# Side-chain changes in a minibinder against archaeal dihydroneopterin aldolase

The starting design is a 64-residue helical minibinder that rests its third and fourth helices, with the adjoining loops, against an archaeal dihydroneopterin aldolase. All structures here are computer models, and the effects on binding are predicted from them rather than measured.

Target sequence: MTKDPTRAHFAGTDRDRAAFEAGIKLGSILHQFVGAPLTADTAGALERAIEAGTRVQPLVEAVRVRIDRGRLRTRGPYAYATVSEDLLDAEVTVRVGRARAVGVLRYVAELDYPLMYLKDITGGPAKD

Starting design: RREFERRLLAVLRENPGDADALIRFLERYFPGYNFPAVKEYFELLMRQFPPEEVARQITGWLMQ

Binder helix 3 lies along target residues T42 to A49, where binder E40 forms a salt bridge with target R48. Binder Y41, L45, Q57 and W61 gather around P37, on a strand of the target. To one side, binder F49 meets target T39, Y78 and Y80; to the other, binder Y33 meets target Q32. Each candidate is made from the current lead, initially the starting design, and compared with it. Changes always refer to binder positions.

1. With L44→Q/L45→M, the predicted association with the target seems to hold. In helix 3, L44 rests on target T42, whereas the polar glutamine only grazes target D41, T42 and A45. Methionine at 45 keeps the leucine's contact with target P37. Elsewhere, binder Q64 loses its hydrogen bond to the backbone of target V34. Neither change is kept.

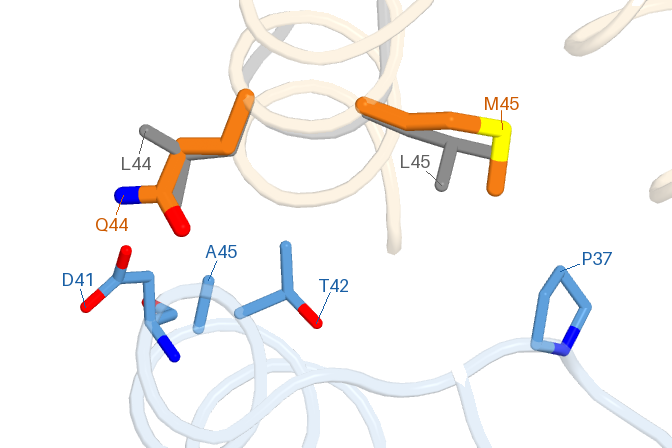
L44→Q/L45→M beside target P37, D41, T42 and A45, with old side chains in gray, new ones in orange and target residues in blue. The close-ups each come from a single predicted structure, whose polar contacts are dashed; only those that persist from model to model count as bonds in the text.

2. Candidate Y33→E/W61→L gives parity in predicted affinity. Glutamate in the loop gives up the contact with target Q32. In helix 4, W61 hydrogen-bonds to the backbone of target Q32 and covers target F33, G35, A36 and P37, while leucine retains only A36. Binder L45 and Q64 also lose their contacts, but binder E53 gains packing and a hydrogen bond with target Y80. That gain may offset the losses, although the contacts do not fully explain the parity. The starting design remains the current lead.

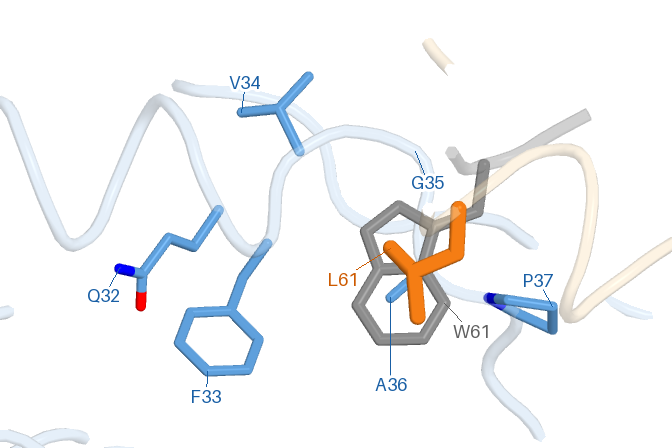
W61→L beside target residues Q32 through P37.

3. R7→E seems not to matter for modelled binding. Neither side chain at this helix 1 position makes lasting contact with the target, so the charge reversal is probably too remote to count. The change is not retained.

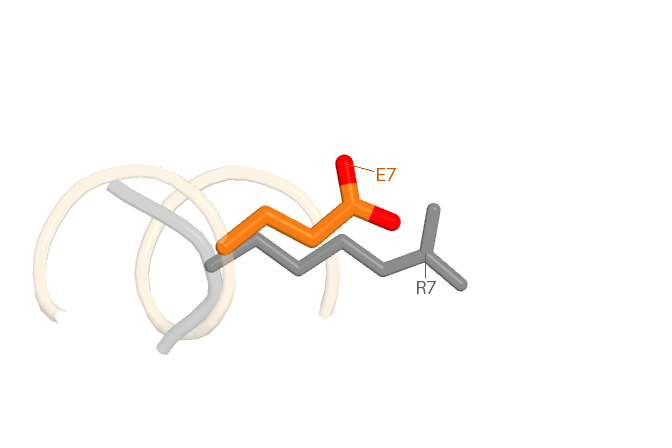
R7→E, with no target residue near enough to be drawn.

4. With Q57→V, the computed association stays about level. Valine in helix 4 lies against target P37 and Y80, just as glutamine does. A short, branched nonpolar side chain appears to fit here without adding anything, and the current lead stands.

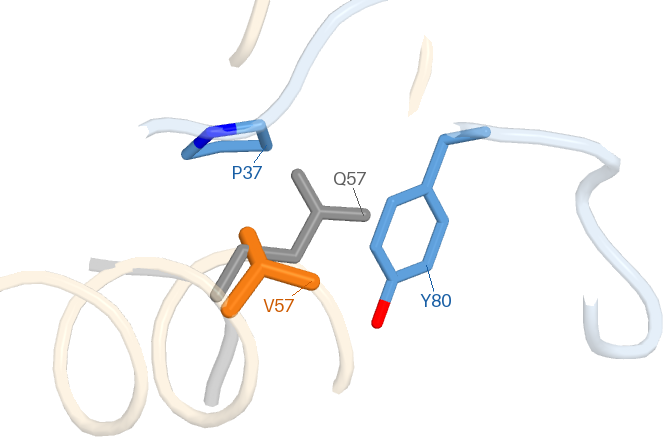
Q57→V beside target P37 and Y80.

5. Candidate Q57→M shows a gain in predicted affinity. The partners are still target P37 and Y80, and binder Q64 loses its hydrogen bond to target V34, so the contacts alone do not account for the gain. Methionine is nonpolar like valine but longer and more flexible, and may fit the proline and tyrosine rings more closely than either earlier residue. This candidate becomes the current lead.

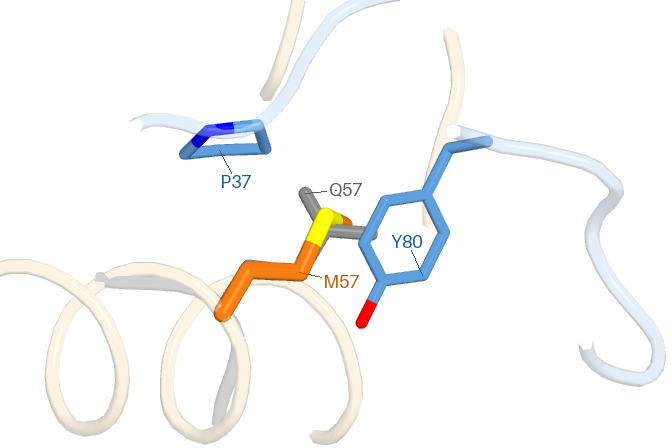
Q57→M beside target P37 and Y80.

6. L8→V appears to make little difference to predicted binding. Both leucine and valine at this helix 1 position stay clear of the target. The hydrogen bond from binder Q64 to the backbone of target V34 returns without evident benefit, which suggests that it contributes little. The change is set aside.

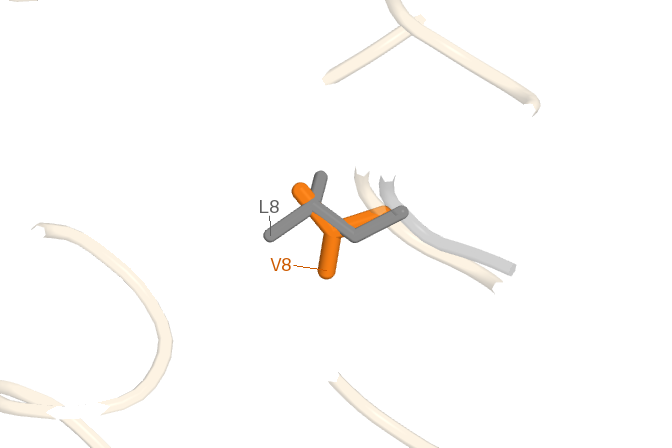
L8→V, with no target residue within drawing range.

7. With E5→Y, the modelled association is essentially unchanged. An aromatic ring replaces an acidic side chain in helix 1, but neither engages the target in a sustained way. The current lead still carries Q57→M alone.

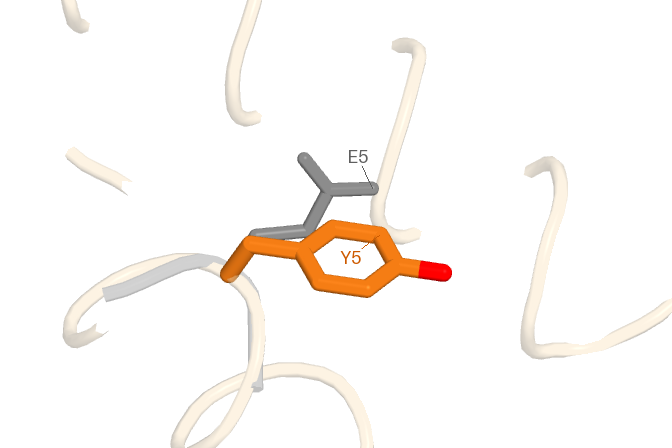
E5→Y, with no target residue close enough to appear.

8. Candidate E40→M/F49→V shows a large loss in predicted affinity. In helix 3, methionine cannot form the salt bridge with target R48 and only brushes target A45. In the following loop, F49 lies against target T39, Y78 and Y80, whereas valine scarcely reaches T39 and Y78. Binder L45 also comes away from target P37. Removing the ring from beside the target's tyrosines is a plausible cause, but this candidate does not separate the two changes. Both are discarded.

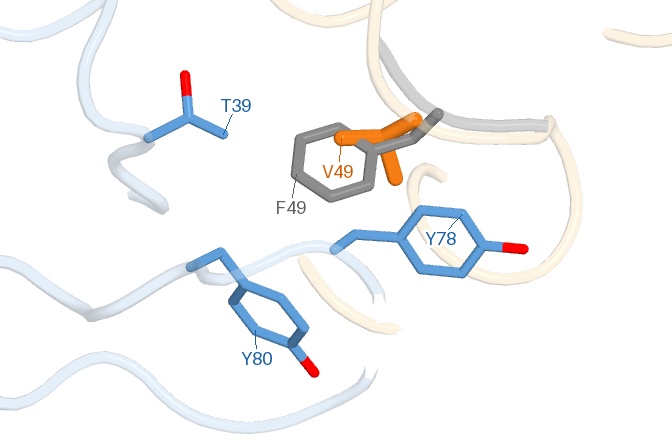
F49→V beside target T39, Y78 and Y80.

9. Y33→F is predicted to help binding. The tyrosine in this binder loop touches only target Q32; phenylalanine keeps that contact and also reaches the target's own F33. Removing the hydroxyl probably lets the ring settle against a nonpolar neighbour without the cost of burying a polar group. The change joins Q57→M in the current lead.

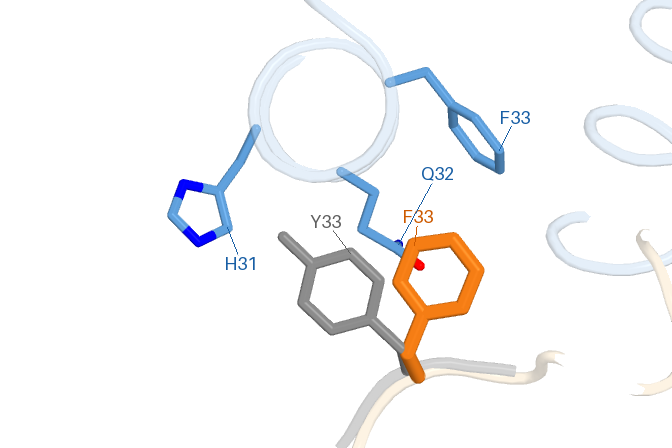
Binder Y33→F beside target H31, Q32 and F33.

10. With E5→Y/V38→A, the predicted association seems to improve. Position 5 remains away from the interface. In helix 3, V38 sits against target F33 and A49, while alanine only skims A49. New contacts form nearby, binder N34 with target G53 and binder A37 with target A52, although binder Y41 stops packing against target P37. The smaller residue may let this end of the helix sit differently. Because E5→Y alone is neutral in candidate 7, V38→A is the likelier contributor, though it is not tested alone. Both changes enter the current lead.

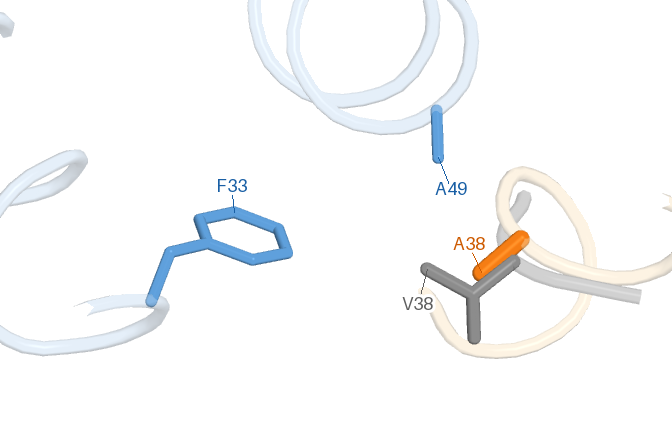
V38→A beside target F33 and A49.

11. Candidate W61→L suffers a large loss in computed affinity. Leucine still touches target G35 and A36 but loses target F33 and P37, and it has no ring NH to donate to the backbone of target Q32. Binder N34 and L45 also lose their packing. The broad indole appears to anchor this design on the strand. The same change is tolerated in candidate 2, alongside Y33→E and a new hydrogen bond from binder E53, so its cost seems to depend on the rest of the interface. W61 stays.

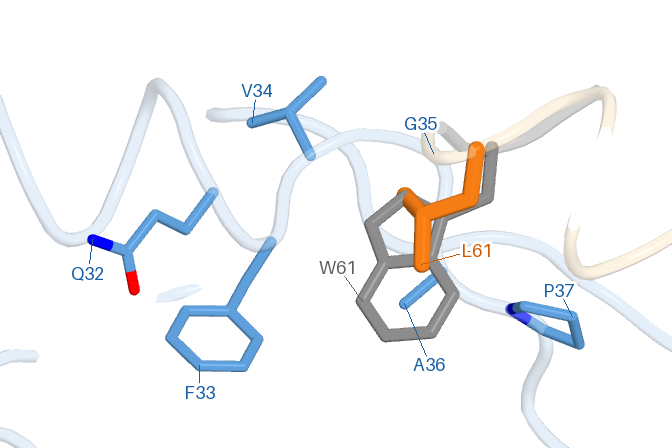
W61→L beside the target segment from Q32 to P37.

12. Y41→M is expected to hurt binding. From helix 3, the tyrosine hydrogen-bonds to the backbone of target P37 and lies against target T42, A45 and L46. Methionine keeps only L46, and a new contact between binder L45 and target T42 does not make up the difference. Tyrosine probably suits this site because its ring covers the target helix while its hydroxyl reaches the strand. The current lead keeps Y41.

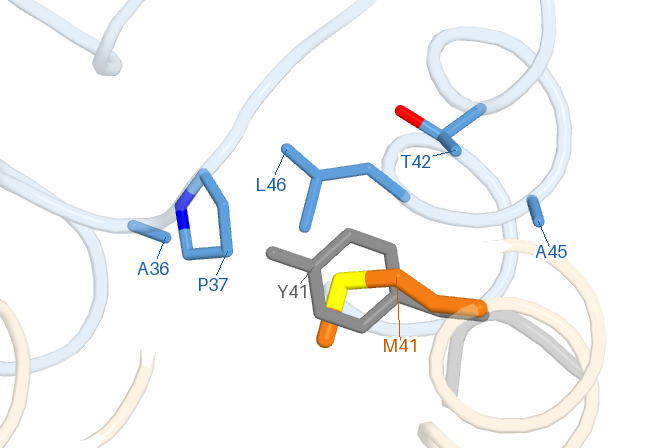
Y41→M beside target A36, P37, T42, A45 and L46.

13. With L45→M, the modelled association seems to hold. Either side chain reaches from helix 3 to target P37. As in candidate 1, the position appears to accept another nonpolar residue of similar size. Leucine is retained.

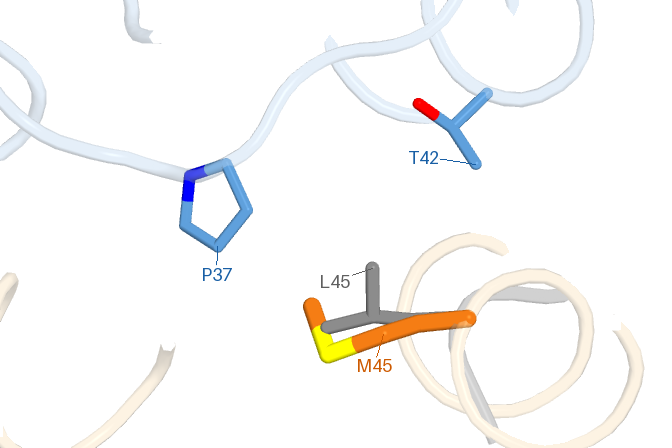
L45→M beside target P37 and T42.

14. Candidate N34→S shows a loss in predicted affinity. The asparagine in this binder loop rests on target G53, whereas the shorter serine makes only glancing contact with target Q32 and G53. Glycine has no side chain to offer, so the binder may need the extra reach to meet the target helix here. N34 stays.

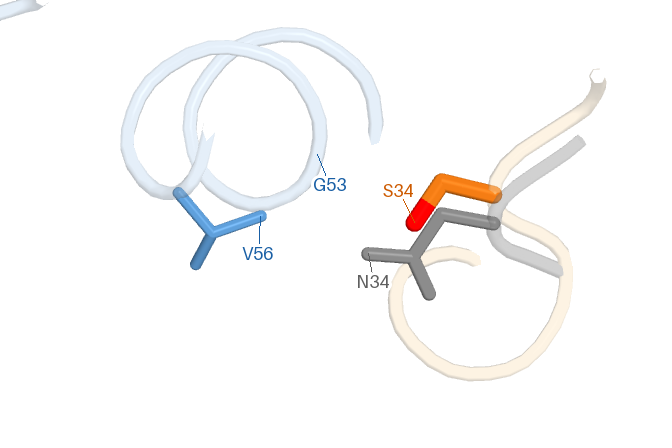
N34→S beside target G53 and V56.

15. E40→T seems not to matter for computed binding. Threonine keeps the contact with target A45 but gives up the salt bridge with target R48. Charge pairs near water often yield little net benefit, which may be the case here. The result also points toward F49→V as the main cost in candidate 8, although threonine is not methionine and the designs differ elsewhere. The current lead is unchanged.

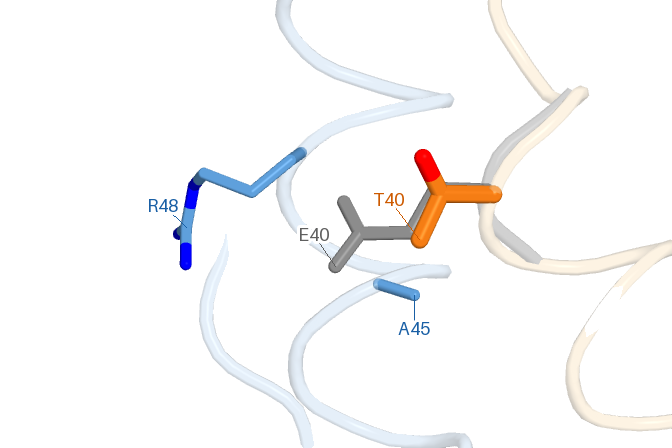
E40→T beside target A45 and R48.

16. With M57→W, the predicted association deteriorates sharply. Tryptophan keeps target P37 and Y80, adds target Y78 and hydrogen-bonds to Y80. However, binder Q48 loses its hydrogen bond to target T39, and binder F49 loses contact with target Y80. The bulky ring seems to win its contacts by displacing neighbours that contribute more. Methionine is retained.

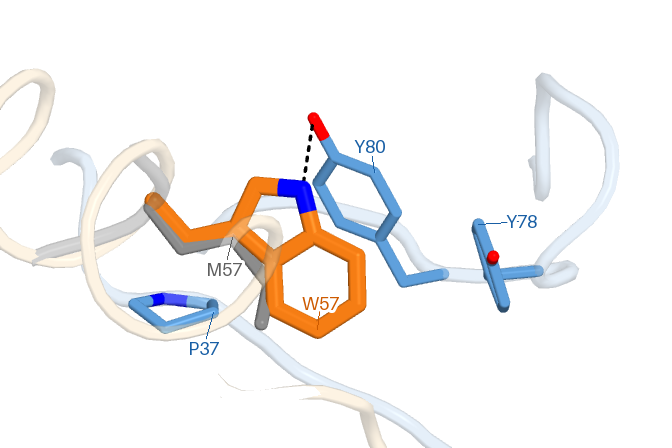
M57→W beside target P37, Y78 and Y80.

17. Candidate A38→L gives parity in predicted affinity. Leucine restores packing against target F33 and A49, while binder A37 loses its contact with target A52, and the two effects may cancel. Since leucine does about as well as alanine, small size alone cannot explain the gain in candidate 10. The change is not kept.

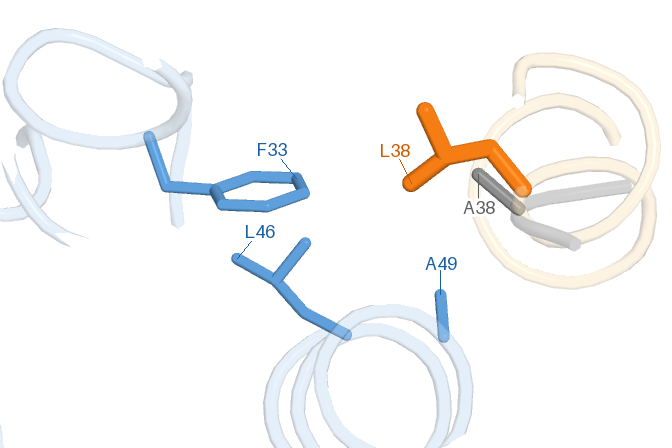
A38→L beside target F33, L46 and A49.

The best design overall is candidate 10, which carries E5→Y/Y33→F/V38→A/Q57→M. It is predicted to bind far better than the starting design, and its interface is modelled with confidence.

Final design: RREFYRRLLAVLRENPGDADALIRFLERYFPGFNFPAAKEYFELLMRQFPPEEVARMITGWLMQ

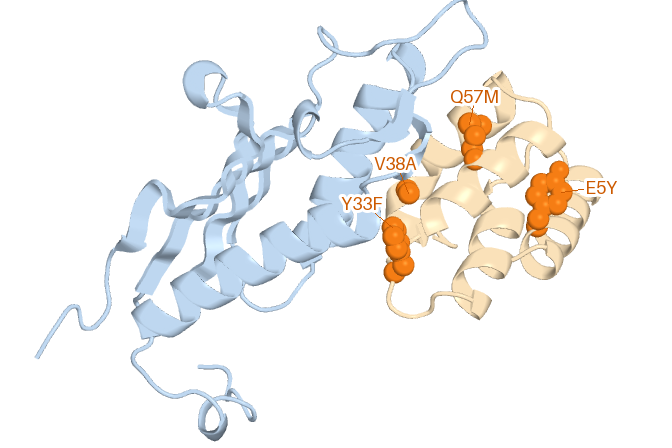
The whole final complex, with the target in pale blue, the binder in pale orange and side chains that differ from the start as orange spheres.

Against this target, the predictions favor aromatic and nonpolar side chains fitted around target P37 and its neighbours. Binder Y41 and W61 appear to carry the final interface, each combining ring packing with a hydrogen bond to the target backbone. Binder F49 probably adds an important ring against target Y78 and Y80, next to the hydrogen bond from binder Q48 to target T39. The predictions also favor flexible methionine at binder position 57, phenylalanine over tyrosine at 33, and asparagine over serine at 34.

There is more latitude elsewhere in the binder: alanine or leucine at 38, glutamate or threonine at 40, and leucine or methionine at 45 fare about equally, and the single changes in helix 1 make little difference. The predictions argue against shrinking N34, replacing the rings at 41, 61 and probably 49, or crowding position 57 with a residue as large as tryptophan.